Interviewer: The target is a head decoration protein, possibly just one domain of it, and the binder is a nanobody.

The target sequence is: MPKQLMTTLGSLELDNLFAGSTADVVVGTVTLKEGKVYKHGTVLGYIDAEHKADIVDSTKSDGTERPYGILADTKDATSGDVIAEIYFTGEFNKAALTFGGTDTAETHQRVLREIGIFLSTNQKA

The starting nanobody is: QVQLVESGGGLVQAGDSLTLSCAASGRTSIIGSIGWFRQHPGKEREFVASILWGVEITYYADSVKGRFTISRDDVKNMVYLQMNSLKPEDTAVYYCAASRSYLRMKSASDADYWGQGTQVTVSS

Predicted complex (target, then binder):
């Protein structure tokens, strides 16, 4: 596996995914497990045994019960694994995120905050 | 669920080089940042250097910039601190430390996991 390149992005203009003011965003990459289309803003967990990411789902026990990062761009992995950029840090609008199963932002916000990912409501609207 | 084990400490002369190693094991997927702190006798632990896990973003304390280099071996889950041009004031116990956060570690309170420490002694 080649060395993962990560940059600290400077200030980002807000869109539906990001919340609040500009903040430092640490970006990395991950392999998305084949089998679905992953939408922009999907909260991903990490499957420890496979070294791949899938949508976070608190009902799992393979490692995806815990959040890992937030998917930067929509990716179609229906026909095979796909390498994707993820955010490890930043401030994000709860309403723009996708979670697995019946999970919500409240399900994962404590662990996300520990990682460096802060969730807020879109109060500016 | 993360264990950190340091090695490579010892007694060296001023001007020498030394490489410290930190082996990370357990559930390493939860590590966001990893690095080194040091503790001088009678003092609190101070930040030395850190690297974001799995990436090449590094941070250094001003007192070691240009002399120390932190690096990572992805295959071995090892973190190294190359210490060049060592001075007597670098004498300390060096600790490997890791955080679940990808935010920069700035102080000892930011670390979630600690190694046992390895002594570095630099004689004049």
């Amino acid at each position: 596996m080649p060395k993962q390149l990560m940059t600290t992005l400077g200030s980002l203009e807000l869109d539906n995914l990001f919340a609040g003011s500009t903040a430092d965003v640490v970006v990395g990459t991950v392999t998305l497990k084949e089998g679905k289309v992953y939408k922009h803003g999907t909260v991903l967990g990490y499957i420890d045994a496979e070294h791949k990411a899938d949508i976070v789902d608190s009902t799992k026990s393979d490692g995806t019960e815990r959040p890992y990062g937030i998917l930067a761009d929509t990716k179609d992995a229906t026909s095979g694994d796909v390498i994707a950029e993820i955010y490890f840090t930043g401030e994000f609008n709860k309403a723009a995120l996708t979670f697995g199963g019946t999970d919500t932002a409240e399900t994962h916000q404590r662990v996300l905050r520990e990682i460096g990912i802060f969730l807020s409501t879109n109060q500016k609207a | 669920q993360v264990q950190l084990v340091e090695s490579g400490g010892g007694l060296v002369q001023a001007g020498d080089s030394l490489t410290l190693s930190c082996a990370a094991s357990g559930r390493t997927s939860i590590i966001g940042s990893i690095g080194w702190f040091r503790q001088h006798p009678g003092k609190e632990r101070e930040f030395v250097a850190s690297i974001l896990w799995g990436v090449e973003i590094t941070y250094y304390a001003d007192s070691v910039k240009g002399r120390f280099t932190i690096s990572r071996d992805d295959v071995k889950n090892m973190v190294y601190l190359q210490m060049n041009s060592l001075k007597p004031e670098d004498t300390a116990v060096y600790y490997c430390a890791a955080s679940r956060s990808y935010l920069r570690m700035k102080s000892a309170s930011d670390a979630d996991y600690w190694g046992q420490g390895t002594q570095v002694t630099v004689s004049s």

What does the site look like?

Designer: It combines largely hydrophobic strand residues of the target, such as V26, Y46 and F88, with acidic ones, including D48 and E114 in helices and E65 in a loop. Every structure and binding outcome here is a computer prediction, not a measurement. Numbering runs sequentially along each chain, without an antibody scheme. Each mutant is compared with the working design, the best nanobody so far.

Interviewer: V55H in the nanobody's CDR2: good idea or bad idea for binding?

Designer: Bad idea; predicted binding drops sharply. V55 has no stable contact with the target, yet with histidine there the nanobody cannot be placed reliably. The contacts don't explain the loss.

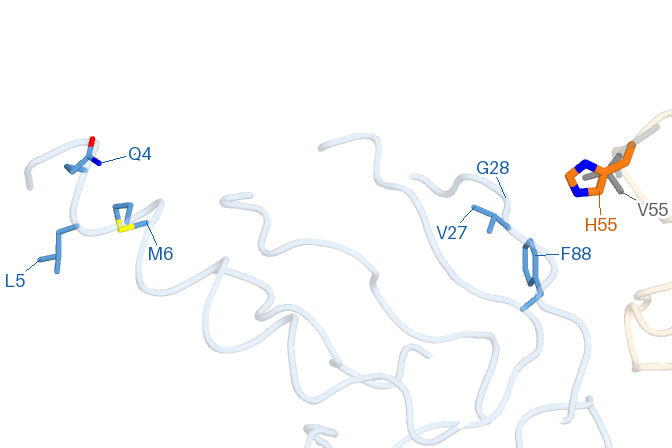
V55H near target residues V27, G28 and F88, with the old side chain gray, the new one orange and the target's residues blue. In every panel, a dashed line is a polar contact in that particular model; the text follows the consensus of the predictions, so the two can differ.

Interviewer: Characterise the binding outcome of S29K, in CDR1.

Designer: Severely impaired binding is predicted. S29 rests against target Y46 and hydrogen-bonds to target D48, while the mutant has no dependable bound arrangement. Lysine might seem a natural partner for aspartate, but its long chain probably cannot reproduce serine's close fit.

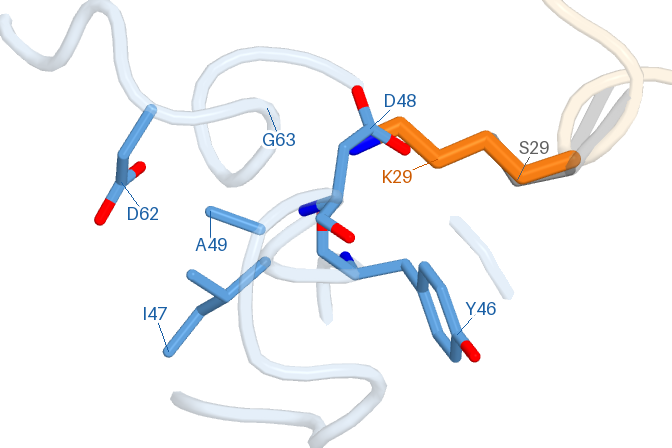
S29K laid onto the earlier design's pose, near target Y46, D48 and D62.

Interviewer: Does R27D, also in CDR1, leave binding intact?

Designer: No, it greatly impairs modelled binding. R27 forms a salt bridge with target D48 and a hydrogen bond to the backbone of target G63. With aspartate, no convincing complex emerges, plausibly because one negative charge now faces another.

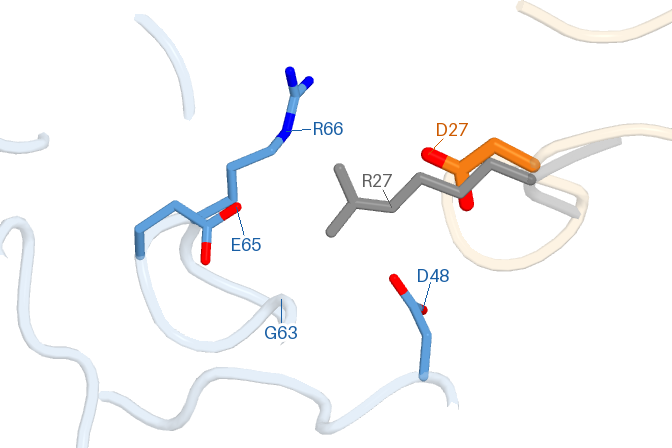
R27D laid onto the earlier design's pose, near target D48, G63 and E65.

Interviewer: Is binding to the target enhanced by S29Y?

Designer: No, it is predicted to be greatly diminished. Serine's contacts with target Y46 and D48 give way to an uncertain placement of the whole nanobody. Tyrosine keeps a hydroxyl, but carries it on a large ring, probably too far out to serve the same purpose.

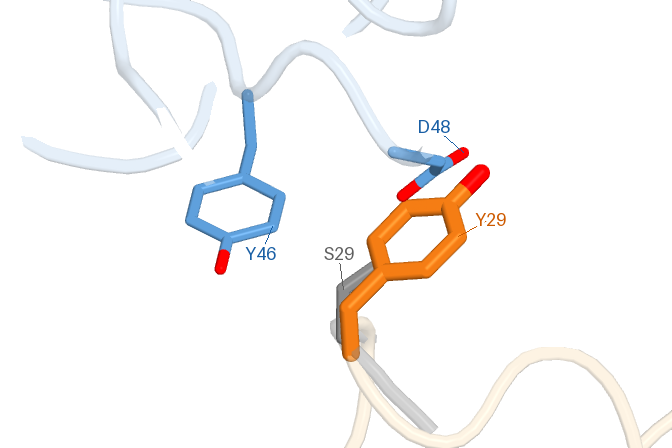
S29Y laid onto the earlier design's pose, beside target Y46 and D48.

Interviewer: How would binding shift if the nanobody took on R27K+Y102M?

Designer: It is expected to weaken greatly. Besides changing the partner of target D48, this removes a CDR3 tyrosine that lies against target F88 and I115 and shares a backbone hydrogen bond with I115. No reliable complex results, and this mutant alone cannot divide the blame between its edits.

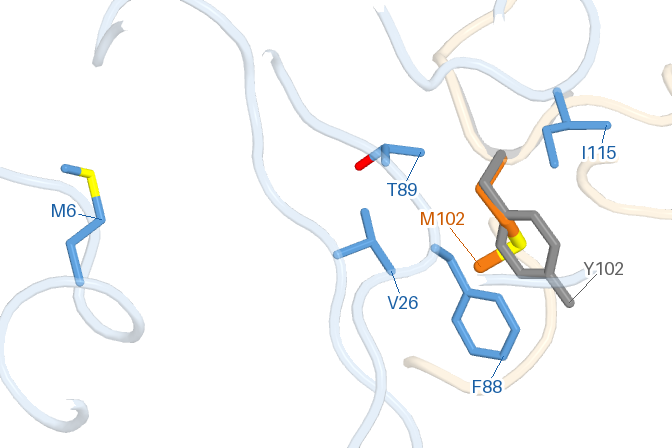
Y102M with target V26, F88 and I115.

Interviewer: G54P, in CDR2: good idea or bad idea?

Designer: Neither, really. Predicted binding holds about steady. G54 makes no lasting target contact, whereas proline leans on target F88. That added contact brings no clear benefit, so the working design keeps glycine.

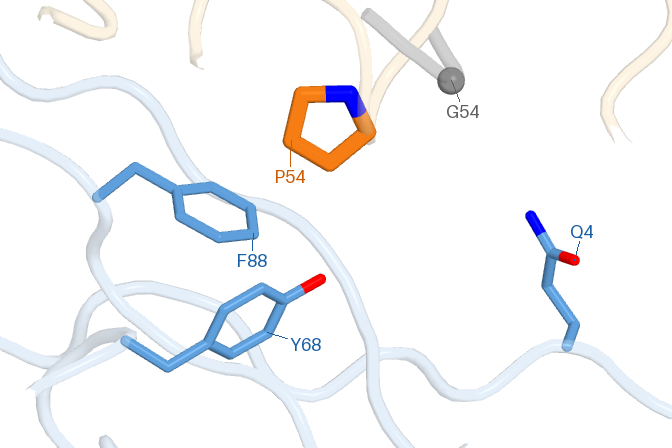
G54P with target Q4, Y68 and F88.

Interviewer: What is the binding outcome of I57L?

Designer: Impaired binding, by the prediction. Neither isoleucine nor leucine at this CDR2 position touches the target consistently, so the contacts offer no explanation. Moving the side chain's branch point may alter how the loop is supported.

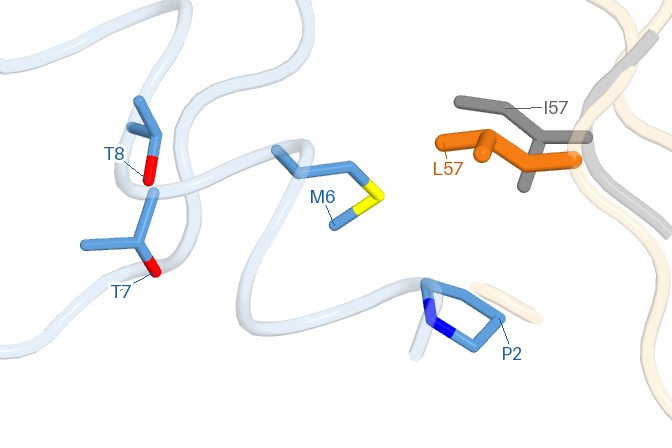
I57L with target M6, T7 and T8.

Interviewer: Does R27K on its own leave binding intact?

Designer: No, computed binding falls steeply, and the nanobody's placement becomes unreliable. Lysine preserves the positive charge, so charge alone seems insufficient. Arginine's broad guanidinium group may be needed to reach target D48 and the G63 backbone at once.

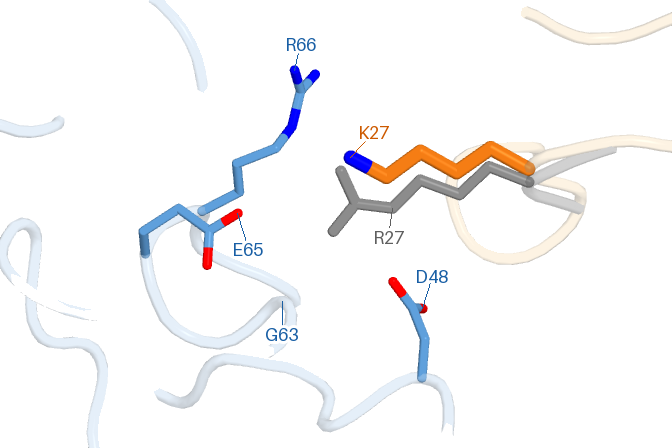
R27K laid onto the earlier design's pose, near target D48, G63 and E65.

Interviewer: Is binding enhanced by G54S?

Designer: No, predicted binding is much diminished. Glycine has no regular target contact to lose, yet the serine mutant yields no trustworthy complex. Since proline is tolerated here, a simple need for glycine's small size or flexibility doesn't account for it.

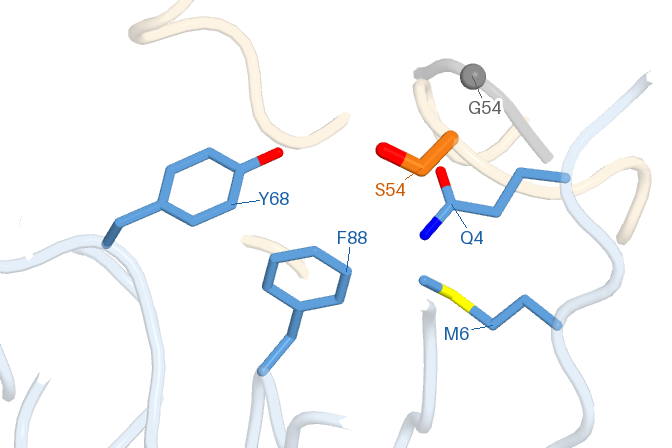
G54S laid onto the earlier design's pose, near target Q4, Y68 and F88.

Interviewer: How would binding shift with L52W?

Designer: It would likely weaken a great deal, according to the prediction. L52 in CDR2 sits against target V26, and with tryptophan the binding geometry is unresolved. Both side chains are hydrophobic, which suggests that the indole ring is too bulky for this spot.

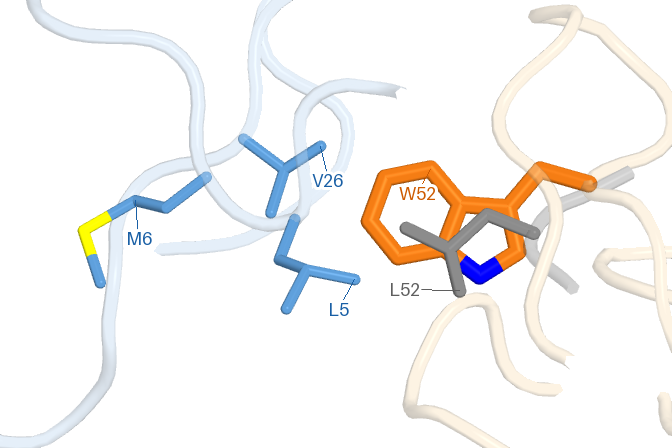
L52W with target L5, M6 and V26.

Interviewer: And V55S: good idea or bad idea?

Designer: Bad idea; modelled affinity plunges. Valine has no persistent target contact here, and serine leaves the complex ill defined. Both a larger and a smaller polar replacement do badly, hinting that valine's hydrophobicity or branched shape matters. The working design is still the starting nanobody.

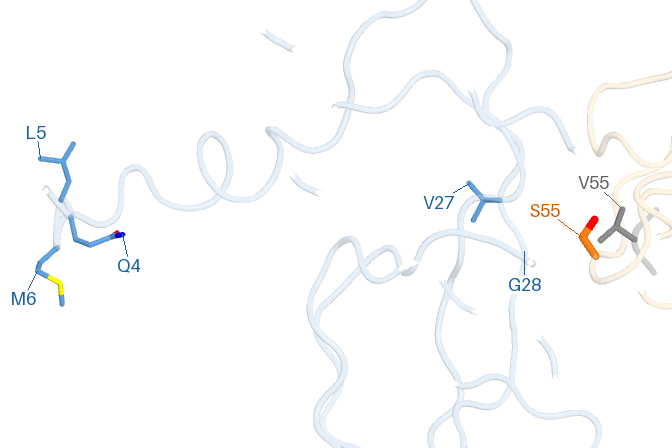
V55S with target M6, V27 and G28.

Interviewer: Characterise the outcome of R100Y+D112N, both in CDR3.

Designer: Improved binding is predicted. R100's salt bridge with target E114 gives way to a tyrosine lying against that glutamate, and nanobody S101 gains a backbone-to-backbone hydrogen bond with E114. Position 112 has no steady target contact before or after. The loop may seat better, but neither edit can be credited alone. Both enter the working design.

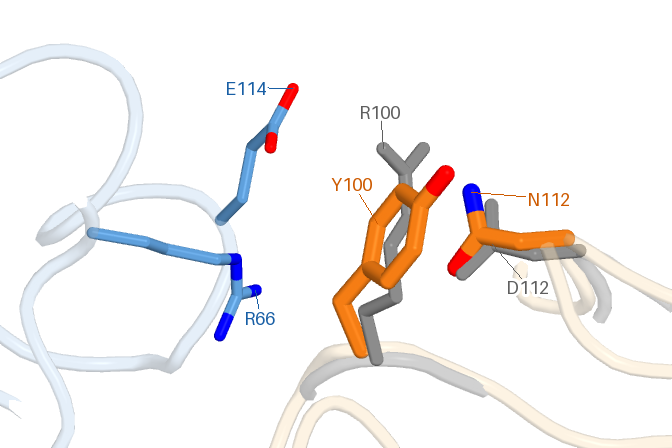
R100Y+D112N with target R66 and E114.

Interviewer: Does S101R leave binding intact?

Designer: No, it badly impairs predicted binding. S101 hydrogen-bonds to the target backbone at E114 and I115, whereas the arginine mutant finds no clear docking position. So close an approach to the target's main chain probably leaves little room for a long side chain.

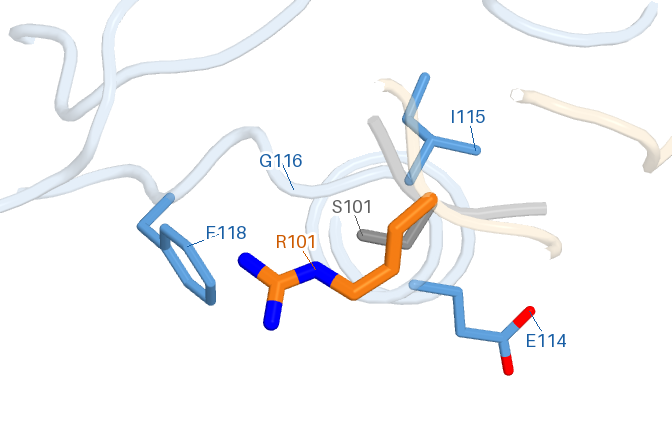
S101R with target E114, I115 and G116.

Interviewer: Is binding enhanced by R27N+Y100K?

Designer: No, it is heavily diminished in the prediction. In the working design, R27 forms salt bridges with target D48 and E65 and bonds to the G63 backbone, while Y100 meets target E114. Replacing both leaves no credible complex. The earlier edits at 27 make asparagine a suspect, but its effect isn't isolated.

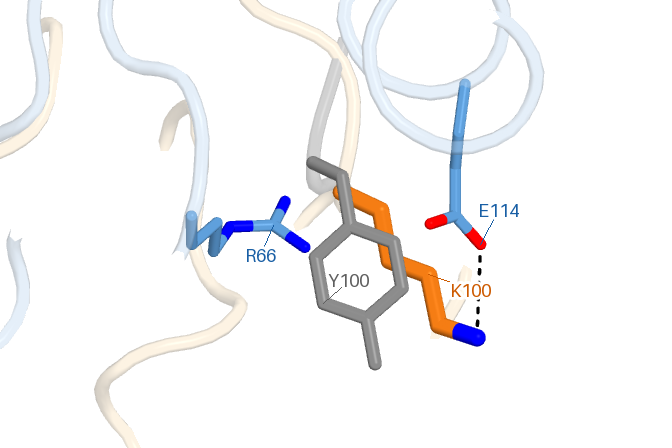
Y100K with target R66 and E114.

Interviewer: How would binding shift if CDR1 took on I30Y?

Designer: It is expected to weaken sharply. Tyrosine lies against target R66, as isoleucine does, and nanobody S101 gains a contact with target I115. However, nanobody R27 loses its hydrogen bond to target G63. The larger ring may nudge CDR1 out of position.

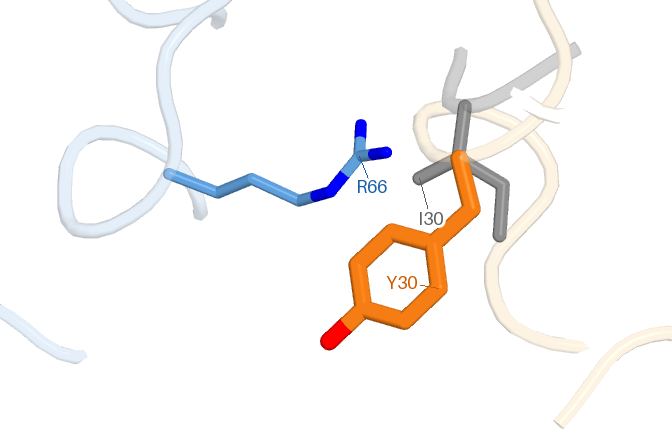
I30Y beside target R66.

Interviewer: Y102R: good idea or bad idea?

Designer: Good idea; predicted affinity rises. Arginine keeps the contact with target F88, although backbone hydrogen bonds are lost between position 102 and target I115, and between S101 and target E114. Meanwhile, nanobody Y100 and S101 both settle against I115. Arginine can lie favorably on an aromatic ring, and the new packing may outweigh the lost bonds. The edit joins the working design.

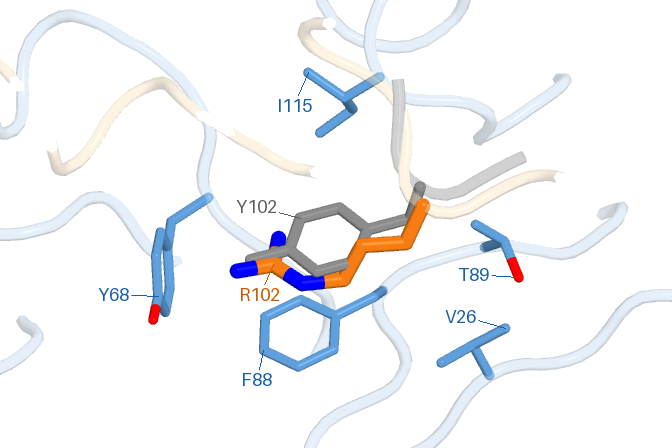
Y102R with target V26, F88 and I115.

Interviewer: Describe the binding outcome of W53S, in CDR2.

Designer: Improved binding, as computed. Neither tryptophan nor serine holds a contact with the target, and the only contact change is that nanobody Y100 comes away from target I115. That doesn't explain the gain, though shedding bulk might let CDR2 settle differently. The working design takes this edit too.

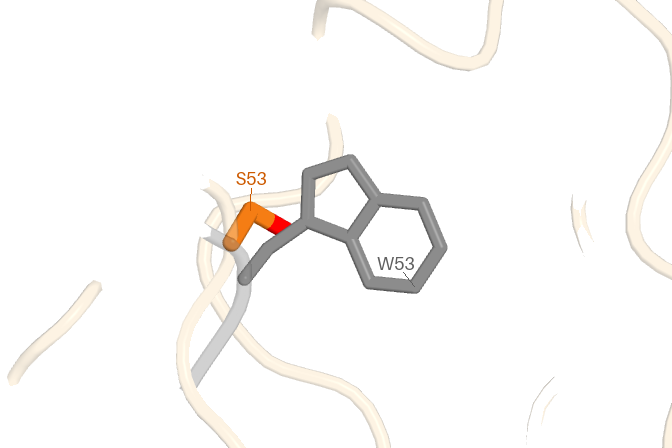
W53S, with no target residue close enough to be drawn.

Interviewer: Does S29G leave binding intact?

Designer: No, modelled binding is far weaker. Glycine gives up serine's contact with target Y46 and its hydrogen bond to target D48, and nanobody R27 also loses its bond to target G63. Serine may therefore both grip the target and steady the loop, and it stays.

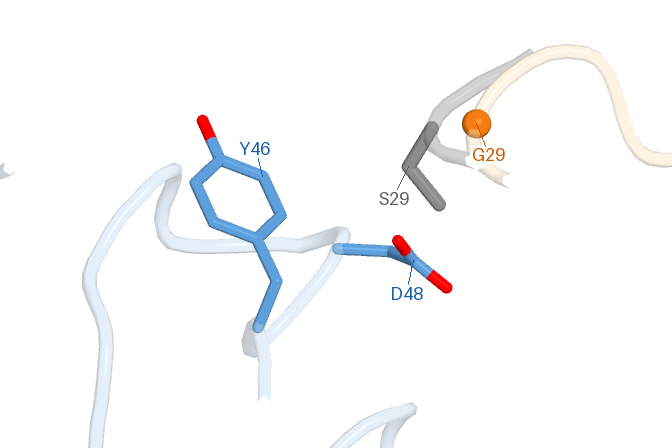
S29G with target Y46 and D48.

Interviewer: Which design comes out best overall?

Designer: The one carrying W53S+R100Y+Y102R+D112N. It is predicted to bind far better than the starting nanobody, and its interface is modelled with confidence.

Its sequence is: QVQLVESGGGLVQAGDSLTLSCAASGRTSIIGSIGWFRQHPGKEREFVASILSGVEITYYADSVKGRFTISRDDVKNMVYLQMNSLKPEDTAVYYCAASYSRLRMKSASDANYWGQGTQVTVSS

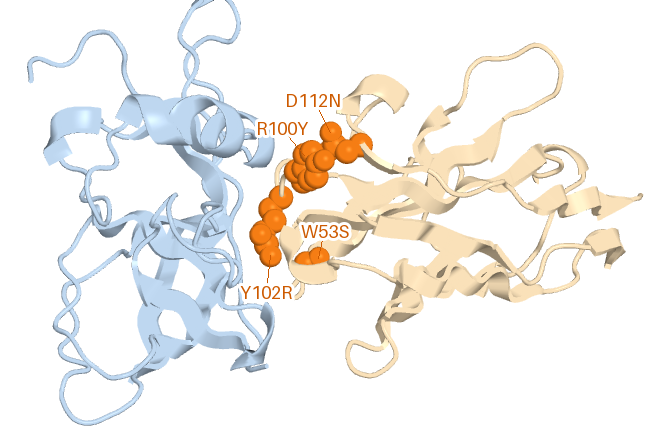
The whole final complex, with the target pale blue, the nanobody pale orange and the side chains that differ from the start as orange spheres.

Interviewer: What does this target want from a binder?

Designer: In CDR1, the predictions favor arginine at 27, reaching target D48, E65 and the G63 backbone, and a small hydroxyl-bearing serine at 29, against target Y46 and D48. They favor medium-sized hydrophobic side chains at three other nanobody positions: I30 on target R66, L52 on target V26, and V55, which touches target F88 in the final complex.

In CDR3, they favor a small serine at 101 beside target I115, and arginine at 102 across target V26 and F88. Tyrosine at 100, against target E114, is supported only together with asparagine at 112. Nanobody L103 covers target T89, G116 and F118, though no mutant tests it.

The predictions argue against replacing R27, even with lysine, against removing the side chain at 29, against bulky replacements at 29, 30, 52 or 101, and against polar ones at 55. Positions without direct contacts matter too: serine is favored over tryptophan at 53, glycine or proline over serine at 54, and isoleucine over leucine at 57.